# Exploring an antibody interface with an Ada metal-binding domain protein

The starting design is an antibody Fv modelled against an Ada DNA repair metal-binding domain-containing protein from Alphaproteobacteria, possibly just one domain of it. All structures and effects here come from computation, not experiment.

Target: MCDDDTRWRAIETCDVKAAGTFVYGRDADRIYHSPICRTRPERDGVRFFDTPEAARQQGFRPCKDCYPDQAAWLAGASRWM

Starting design: VH: QVQLVQSGAELKKPGSSVKVSCKASGYTFTKYYMNWVKQAPGQGLEWIGRILPGDGDTHYNQDFKDKATLTVDKSTNTAYMELSSLRSEDTAVYYCARQDLIWLVDWGQGTLVTVSS VL: DIQMTQSPSTLSASVGDRVTITCKASENTRSLLSWYQQKPGKAPKLLIYGNSELHTGVPSRFSGSGSGTDFTLTISSLQPDDFATYYCGQPYDGSLTFGQGTKVEVK

Modelled complex:
Amino acid sequence: MCDDDTRWRAIETCDVKAAGTFVYGRDADRIYHSPICRTRPERDGVRFFDTPEAARQQGFRPCKDCYPDQAAWLAGASRWM
Amino acid sequence: QVQLVQSGAELKKPGSSVKVSCKASGYTFTKYYMNWVKQAPGQGLEWIGRILPGDGDTHYNQDFKDKATLTVDKSTNTAYMELSSLRSEDTAVYYCARQDLIWLVDWGQGTLVTVSS
Amino acid sequence: DIQMTQSPSTLSASVGDRVTITCKASENTRSLLSWYQQKPGKAPKLLIYGNSELHTGVPSRFSGSGSGTDFTLTISSLQPDDFATYYCGQPYDGSLTFGQGTKVEVK
């Protein structure tokens, strides 16, 4: 329903509560990120994944700067594992 | 409740090495980076590096890449930092700290390492 | 590398005072900055993460604000337990950089 638009807004605003609830990436570099990554993507070309595993299954690799796989107790977000 | 319990104070001679331990409890050790932080006497905090116990992924502050070696023992939930070729400027309190997301949430009590000639 | 500059280095205050500590980043950092409290002989404690989110158990008199390169920690009414040294911390490109600290001491 509004999941992708809600997810994009979380990236735009660096919403800490979104960390650990999804990851995103672009086919151009095949790197996936936490919503709180310092990277500032443009909306066009961003793909959303429910989990780091889903991103990896599509050939994406984790960003080394924002730790997109790490569990997020602090933010109250869903835990992957 | 998360606890990080570090090994006791060390008195070392220049040129030797030291291995500081940090035993973790109260959380899933393999899922969170363990960080190490230096605080020289009367000084601020300086980040040394981090290690993810689950796979050994490690990242060092460039200033410490030839000084510190980070390891873990998953069977005992213990992180280690080894400092090599000790010099007087390595005298400091060293902290381990558990990372949650990108911030240091839980800290050990610190280990004083004193290097004296 | 990013540089974090705190001011003031030392601040004298009385119980009940409003205390403001600033931290300036050499580059725009998004809202990822954290604040730590350290008392003599003790480990640092996380107070605020994500610029303005209070860590569990931190009193509401602490607040964080700011954006871009300029960030503040505010203690709205200083209490005896608040005399300590405060550090900002900033993750940047896989590293972590701390400000040099601000000591809040009894006037």

Numbering is sequential along each chain. Binder residues are marked VH or VL.

CDR-H3 lies across the target's A72, W73 and L74 and reaches its hydrophobic V16 and I36. VH Y33 and R50 meet the target's Y67, while VL E53 and D93 form salt bridges with its K17 and R38. This design is the current lead until a mutant beats it.

## 1. VH I102K/VL H55F

Q: VH I102 rests on target I36, and VL H55 grazes target L74. Could I102K/H55F weaken the interaction?

A: Yes, it likely weakens it. The mutant cannot be placed reliably. A charge beside hydrophobic I36 may be costly, but neither mutation is tested alone.

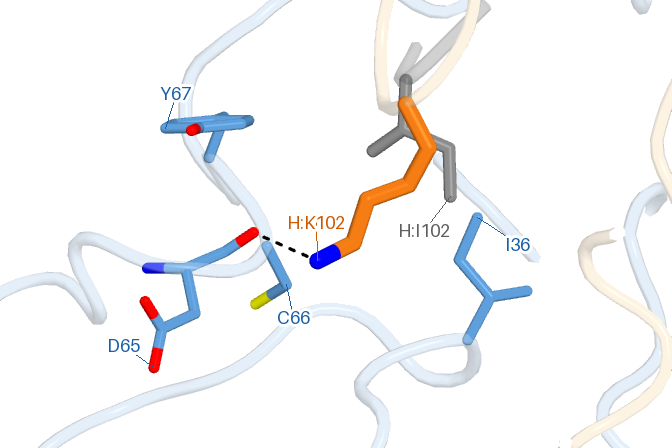
VH I102K near target I36 and Y67, with the old side chain gray, the new one orange and target residues blue. Only one of the repeated predictions is pictured each time, with dashes for its possible hydrogen bonds; the text goes by what most predictions agree on, which may be fewer bonds.

## 2. VH Y32L/VL R30W

Q: VH Y32 touches target A71. VL R30 hydrogen-bonds to the backbone of target I11 and C37 and contacts C14, R38 and the like-charged R40. Does Y32L/R30W reduce predicted affinity?

A: Yes, it reduces it, and the binding geometry is uncertain. Tryptophan may be unable to replace arginine's bonds, though VH L32 could also be responsible.

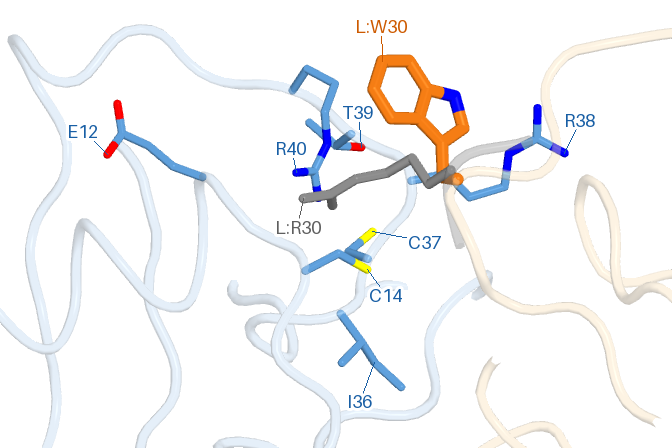
VL R30W near target C14, C37, R38 and R40.

## 3. VH D100Q

Q: VH D100 sits against target A72, W73 and L74, hydrogen-bonding to the backbone of the last two. Does D100Q give better predicted affinity than the current lead?

A: No, poorer affinity, with no dependable pose. A short carboxylate suits the exposed backbone NH groups at the start of a helix, and longer, neutral glutamine probably fits less well.

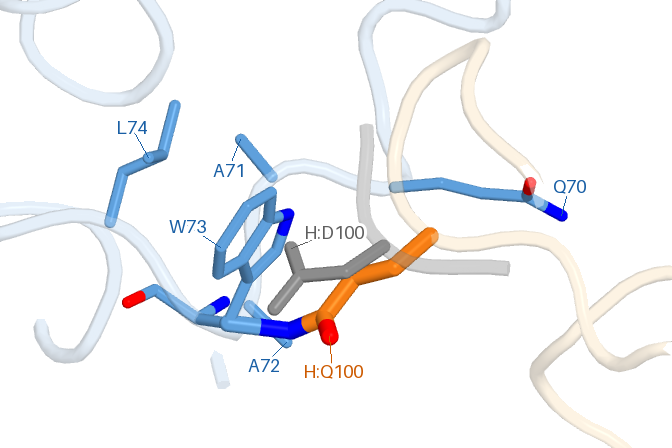
VH D100Q near target A72, W73 and L74.

## 4. VH Y33F/W103F

Q: VH Y33 leans on target Y67, and VH W103 covers target V16, I36 and L74. Could Y33F/W103F weaken the interaction?

A: Unlikely; it should strengthen it, and this mutant becomes the current lead. VH F33 keeps Y67, while VH F103 keeps V16 and L74 but leaves I36. Target Y67 trades VH R50 for contacts with VH L52 and H59 and a hydrogen bond to VH D57. The smaller rings may let the surfaces settle together, though their contributions cannot be separated.

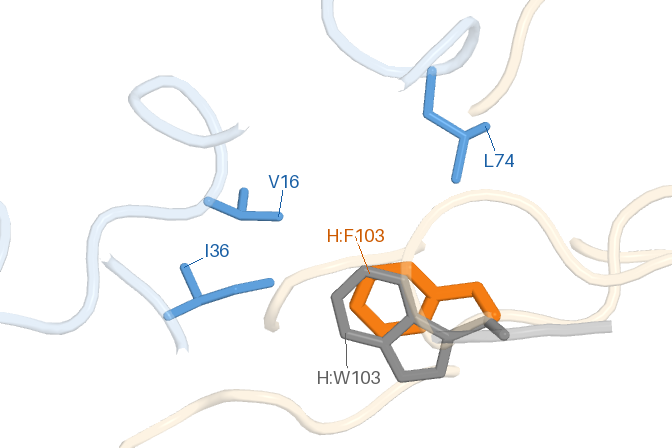
VH W103F near target V16, I36 and L74.

## 5. VH D100H

Q: VH D100 still grips the backbone of target W73 and L74. Does D100H reduce predicted affinity?

A: Yes, it reduces it. Histidine touches L74 without those bonds, the pose shifts, and VH F103 and V105 lose L74. New contacts from VH K31, Y32 and L101 apparently cannot replace the aspartate's anchoring.

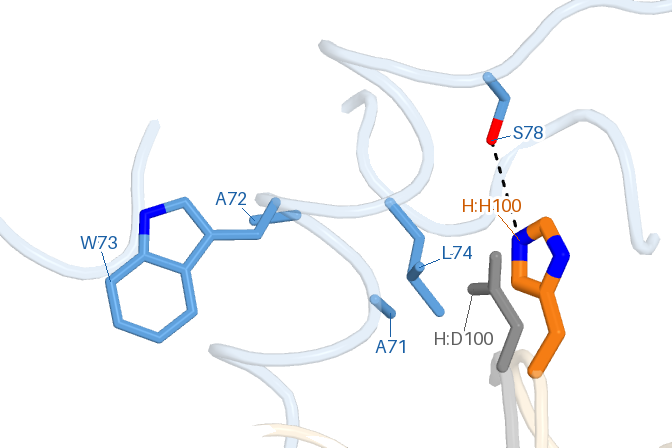
VH D100H near target A72, W73 and L74.

## 6. VH Y32S

Q: VH Y32 now only brushes target Q70, A71 and M81. Does Y32S give better predicted affinity than the current lead?

A: Yes, better affinity, so it is carried forward. Serine itself hardly reaches A71, but backbone hydrogen bonds appear from VH K31 to target A71 and from VH L101 to target Q70 and A71. Removing bulk probably lets the main chains approach.

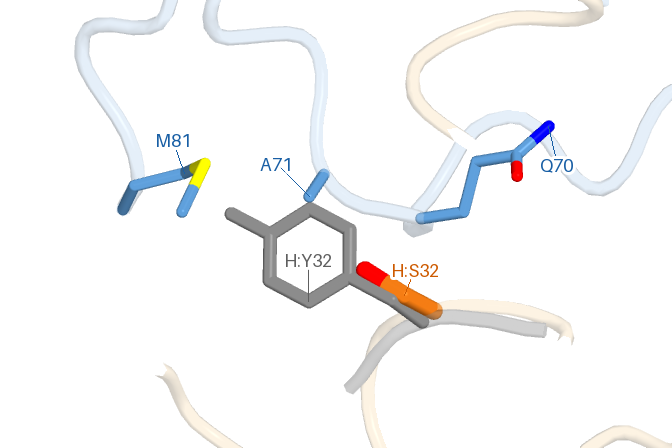
VH Y32S near target Q70, A71 and M81.

## 7. VH G26S/D57L

Q: VH G26 skims target W73. VH D57 forms a salt bridge with target K64 and a hydrogen bond with Y67. Could G26S/D57L weaken the interaction?

A: Yes, it likely weakens it greatly, and no trustworthy pose emerges. Leucine can make neither of aspartate's bonds, a plausible cause, although losing glycine's flexibility may also matter.

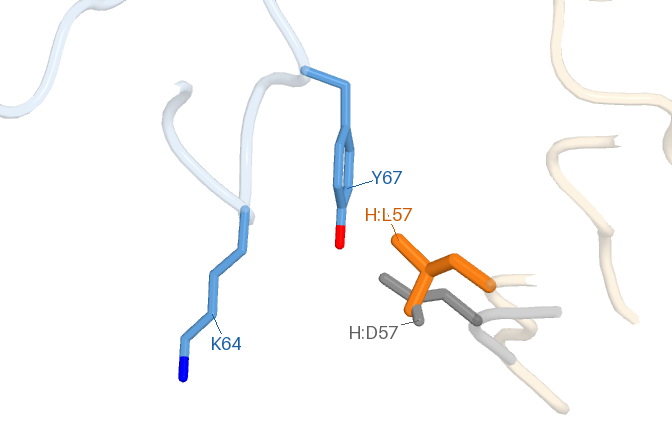
VH D57L near target K64 and Y67.

## 8. VH D100Q

Q: In the current lead, VH D100 bonds to the backbone of target A72, W73 and L74. Does D100Q reduce predicted affinity in this setting?

A: Yes, it reduces it. Glutamine retains only contact with A72, and the backbone bonds of VH K31 and L101 disappear. Aspartate seems to hold its neighbours in position too.

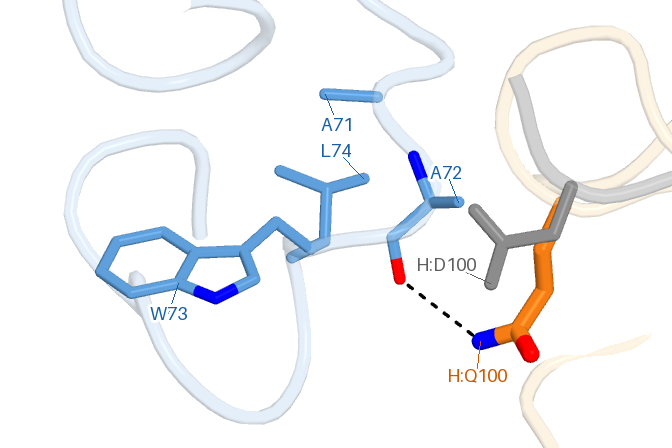
VH D100Q near target A71, A72, W73 and L74.

## 9. VH Q99L/VL R30W

Q: VH Q99 lightly touches target Q70. VL R30 lies against target C14, near positively charged R40. Does Q99L/R30W give better predicted affinity than the current lead?

A: No, poorer affinity. Leucine still just reaches Q70, while tryptophan contacts C14 and R40 and removes the charge repulsion. These contacts do not explain the decline.

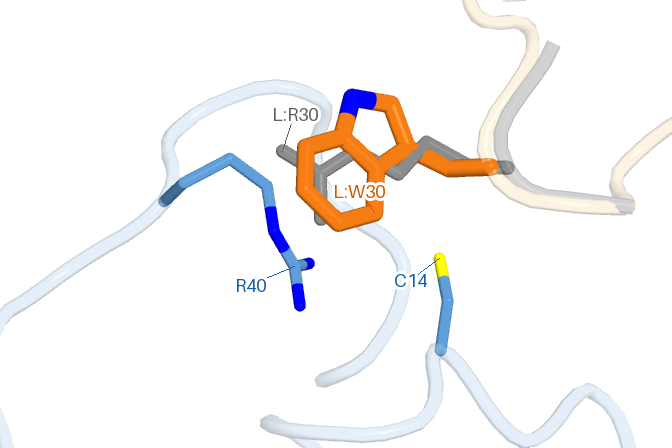
VL R30W near target C14 and R40.

## 10. VH D100N/VL R30Y

Q: VH D100 holds the backbone from target A72 to L74, and VL R30 contacts target C14. Could D100N/R30Y weaken the interaction?

A: Yes, it likely weakens it sharply. Tyrosine keeps C14, but asparagine only touches L74. The pose moves, and VH K31 and L101 lose their bonds to target A71. Asparagine is close to aspartate in size, so the charge may matter, though R30Y could share the blame.

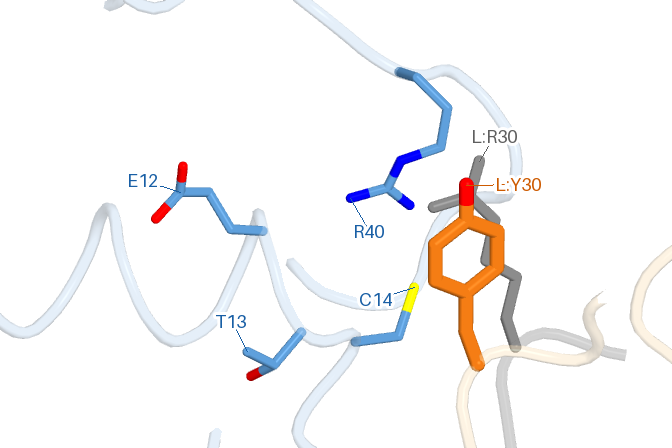
VL R30Y near target C14 and R40.

## 11. VH D55N/D57Y

Q: VH D55 and D57 both form salt bridges with target K64, and D57 also bonds to target Y67. Does D55N/D57Y reduce predicted affinity?

A: Yes, it reduces it greatly, leaving the pose in doubt. Both negative charges facing the lysine are gone, which probably removes an anchor.

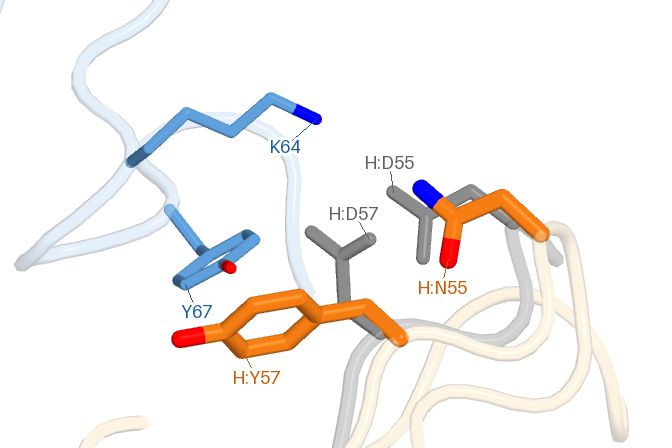
VH D55N/D57Y, laid onto the earlier design's pose, near target K64 and Y67.

## 12. VL Y92E/G94H

Q: VL Y92 rests on target R38 and bonds to its backbone, while VL G94 scarcely touches that residue. Does Y92E/G94H give better predicted affinity than the current lead?

A: Yes, better affinity, and it becomes the current lead. Glutamate only grazes R38, but histidine hydrogen-bonds to target D65 and the backbone of K64. VL R30 gains contact with target R38 and a bond to the backbone of I36, and VH D57 settles against target Y67. Histidine's bonds may drive the gain, but neither mutation is isolated.

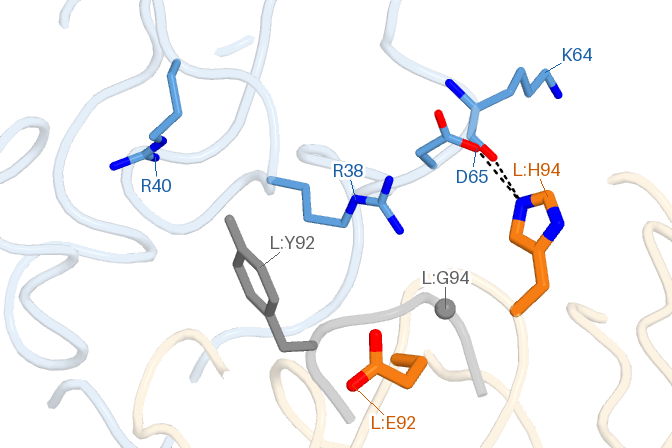
VL Y92E/G94H near target R38, K64 and D65.

## 13. VH D100S/VL Y49Q

Q: VH D100 bonds to the backbone of target W73 and L74. VL Y49 covers target V16 and L74 and also bonds to L74's backbone. Could D100S/Y49Q weaken the interaction?

A: Yes, it likely weakens it. Serine only brushes A72 and W73, and glutamine keeps L74 contact without the bond or V16. VH K31, H59 and Q99 also lose hydrogen bonds. Both mutations plausibly loosen the hold on this helix.

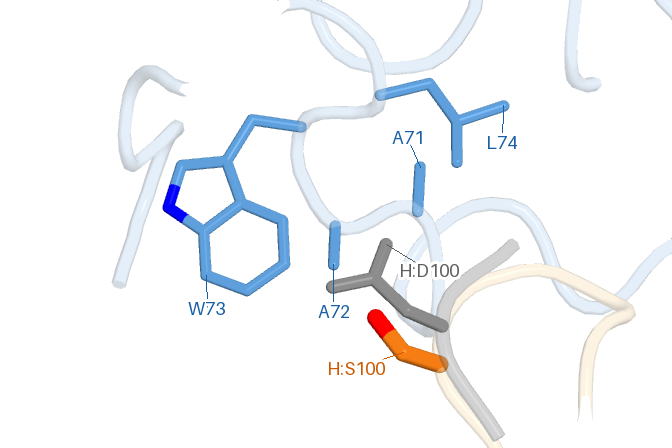
VH D100S near target A72, W73 and L74.

## 14. VH F33Y/R98D

Q: VH F33 lies against target Y67, and VH R98 just reaches target A71. Does F33Y/R98D reduce predicted affinity?

A: Yes, it reduces it substantially. Tyrosine adds contact with target Q70, while aspartate makes no steady contact. VH K31 loses its bond to A71, and VH D55 and D57 lose their bridges to target K64. Either the added hydroxyl or the charge reversal could be disturbing the loops.

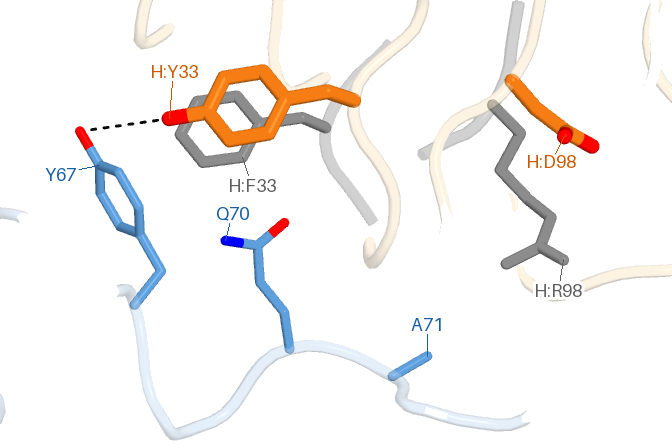
VH F33Y/R98D near target Y67, Q70 and A71.

## 15. VL D93N

Q: VL D93 forms a salt bridge with target R38 but also presses against like-charged target D65. Does D93N give better predicted affinity than the current lead?

A: No, about equal affinity, so the current lead stays. Asparagine keeps only the D65 contact. Losing an attraction and a repulsion together probably balances out.

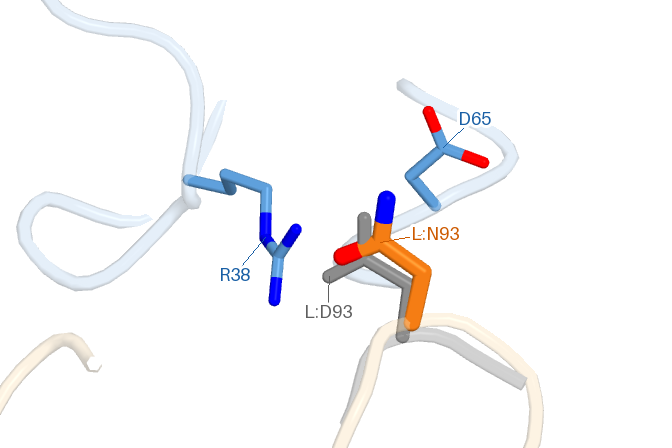
VL D93N near target R38 and D65.

## 16. VH F33Y/VL H94G

Q: VH F33 contacts target Y67, and VL H94 bonds to target D65 and the backbone of K64. Could F33Y/H94G weaken the interaction?

A: Yes, it likely weakens it severely. Glycine loses histidine's bonds and merely skims Y67. Tyrosine again reaches target Q70, and VH K31 and D55 again lose their links to target A71 and K64. The repetition suggests that the hydroxyl disrupts the fit, although F33Y is never tested alone.

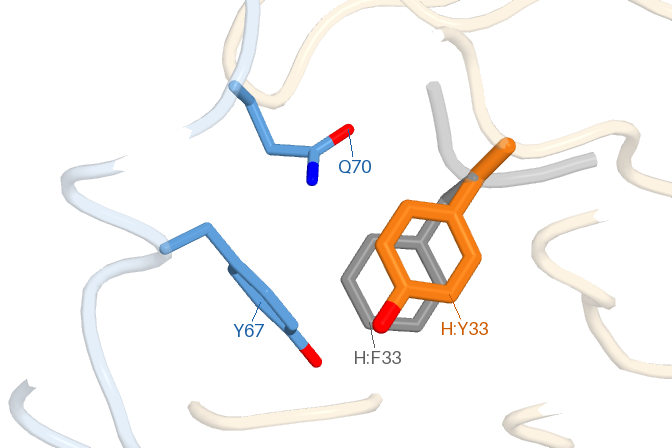
VH F33Y near target Y67 and Q70.

## What this target wants

The best design is mutant 12, carrying VH Y32S/Y33F/W103F and VL Y92E/G94H. It is predicted to bind far better than the start, with a confidently modelled interface.

Final design: VH: QVQLVQSGAELKKPGSSVKVSCKASGYTFTKSFMNWVKQAPGQGLEWIGRILPGDGDTHYNQDFKDKATLTVDKSTNTAYMELSSLRSEDTAVYYCARQDLIFLVDWGQGTLVTVSS VL: DIQMTQSPSTLSASVGDRVTITCKASENTRSLLSWYQQKPGKAPKLLIYGNSELHTGVPSRFSGSGSGTDFTLTISSLQPDDFATYYCGQPEDHSLTFGQGTKVEVK

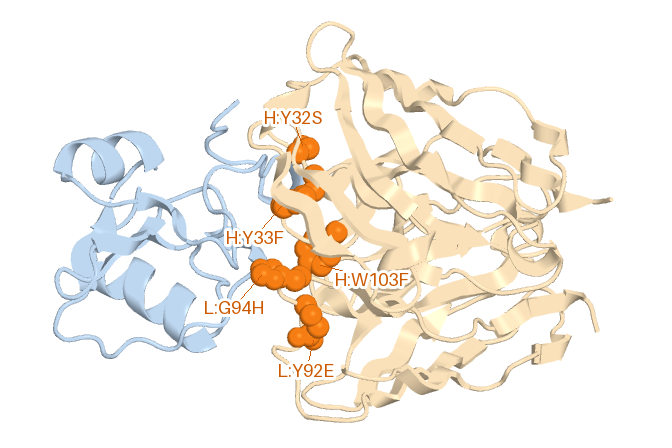
The final complex, with the target pale blue, the binder pale orange and side chains that differ from the start as orange spheres.

The predictions favor aspartate at VH 100, against the backbone of target W73 and L74, and a small residue at VH 32, which seems to allow backbone bonding at target Q70 and A71.

Evidence from paired mutations is less certain. It favors acidic VH D55 and D57 facing target K64, VH F33 against target Y67, and VL H94 bonding to target K64 and D65. The target's V16, I36 and L74 appear to suit hydrophobic cover from VH I102, VH F103 and VL Y49. VL 93 accepts aspartate or asparagine.

The predictions argue most clearly against replacing VH D100. They also caution against removing the acids near target K64, putting lysine beside target I36, restoring the hydroxyl at VH 33, or exchanging VL R30 for an aromatic ring.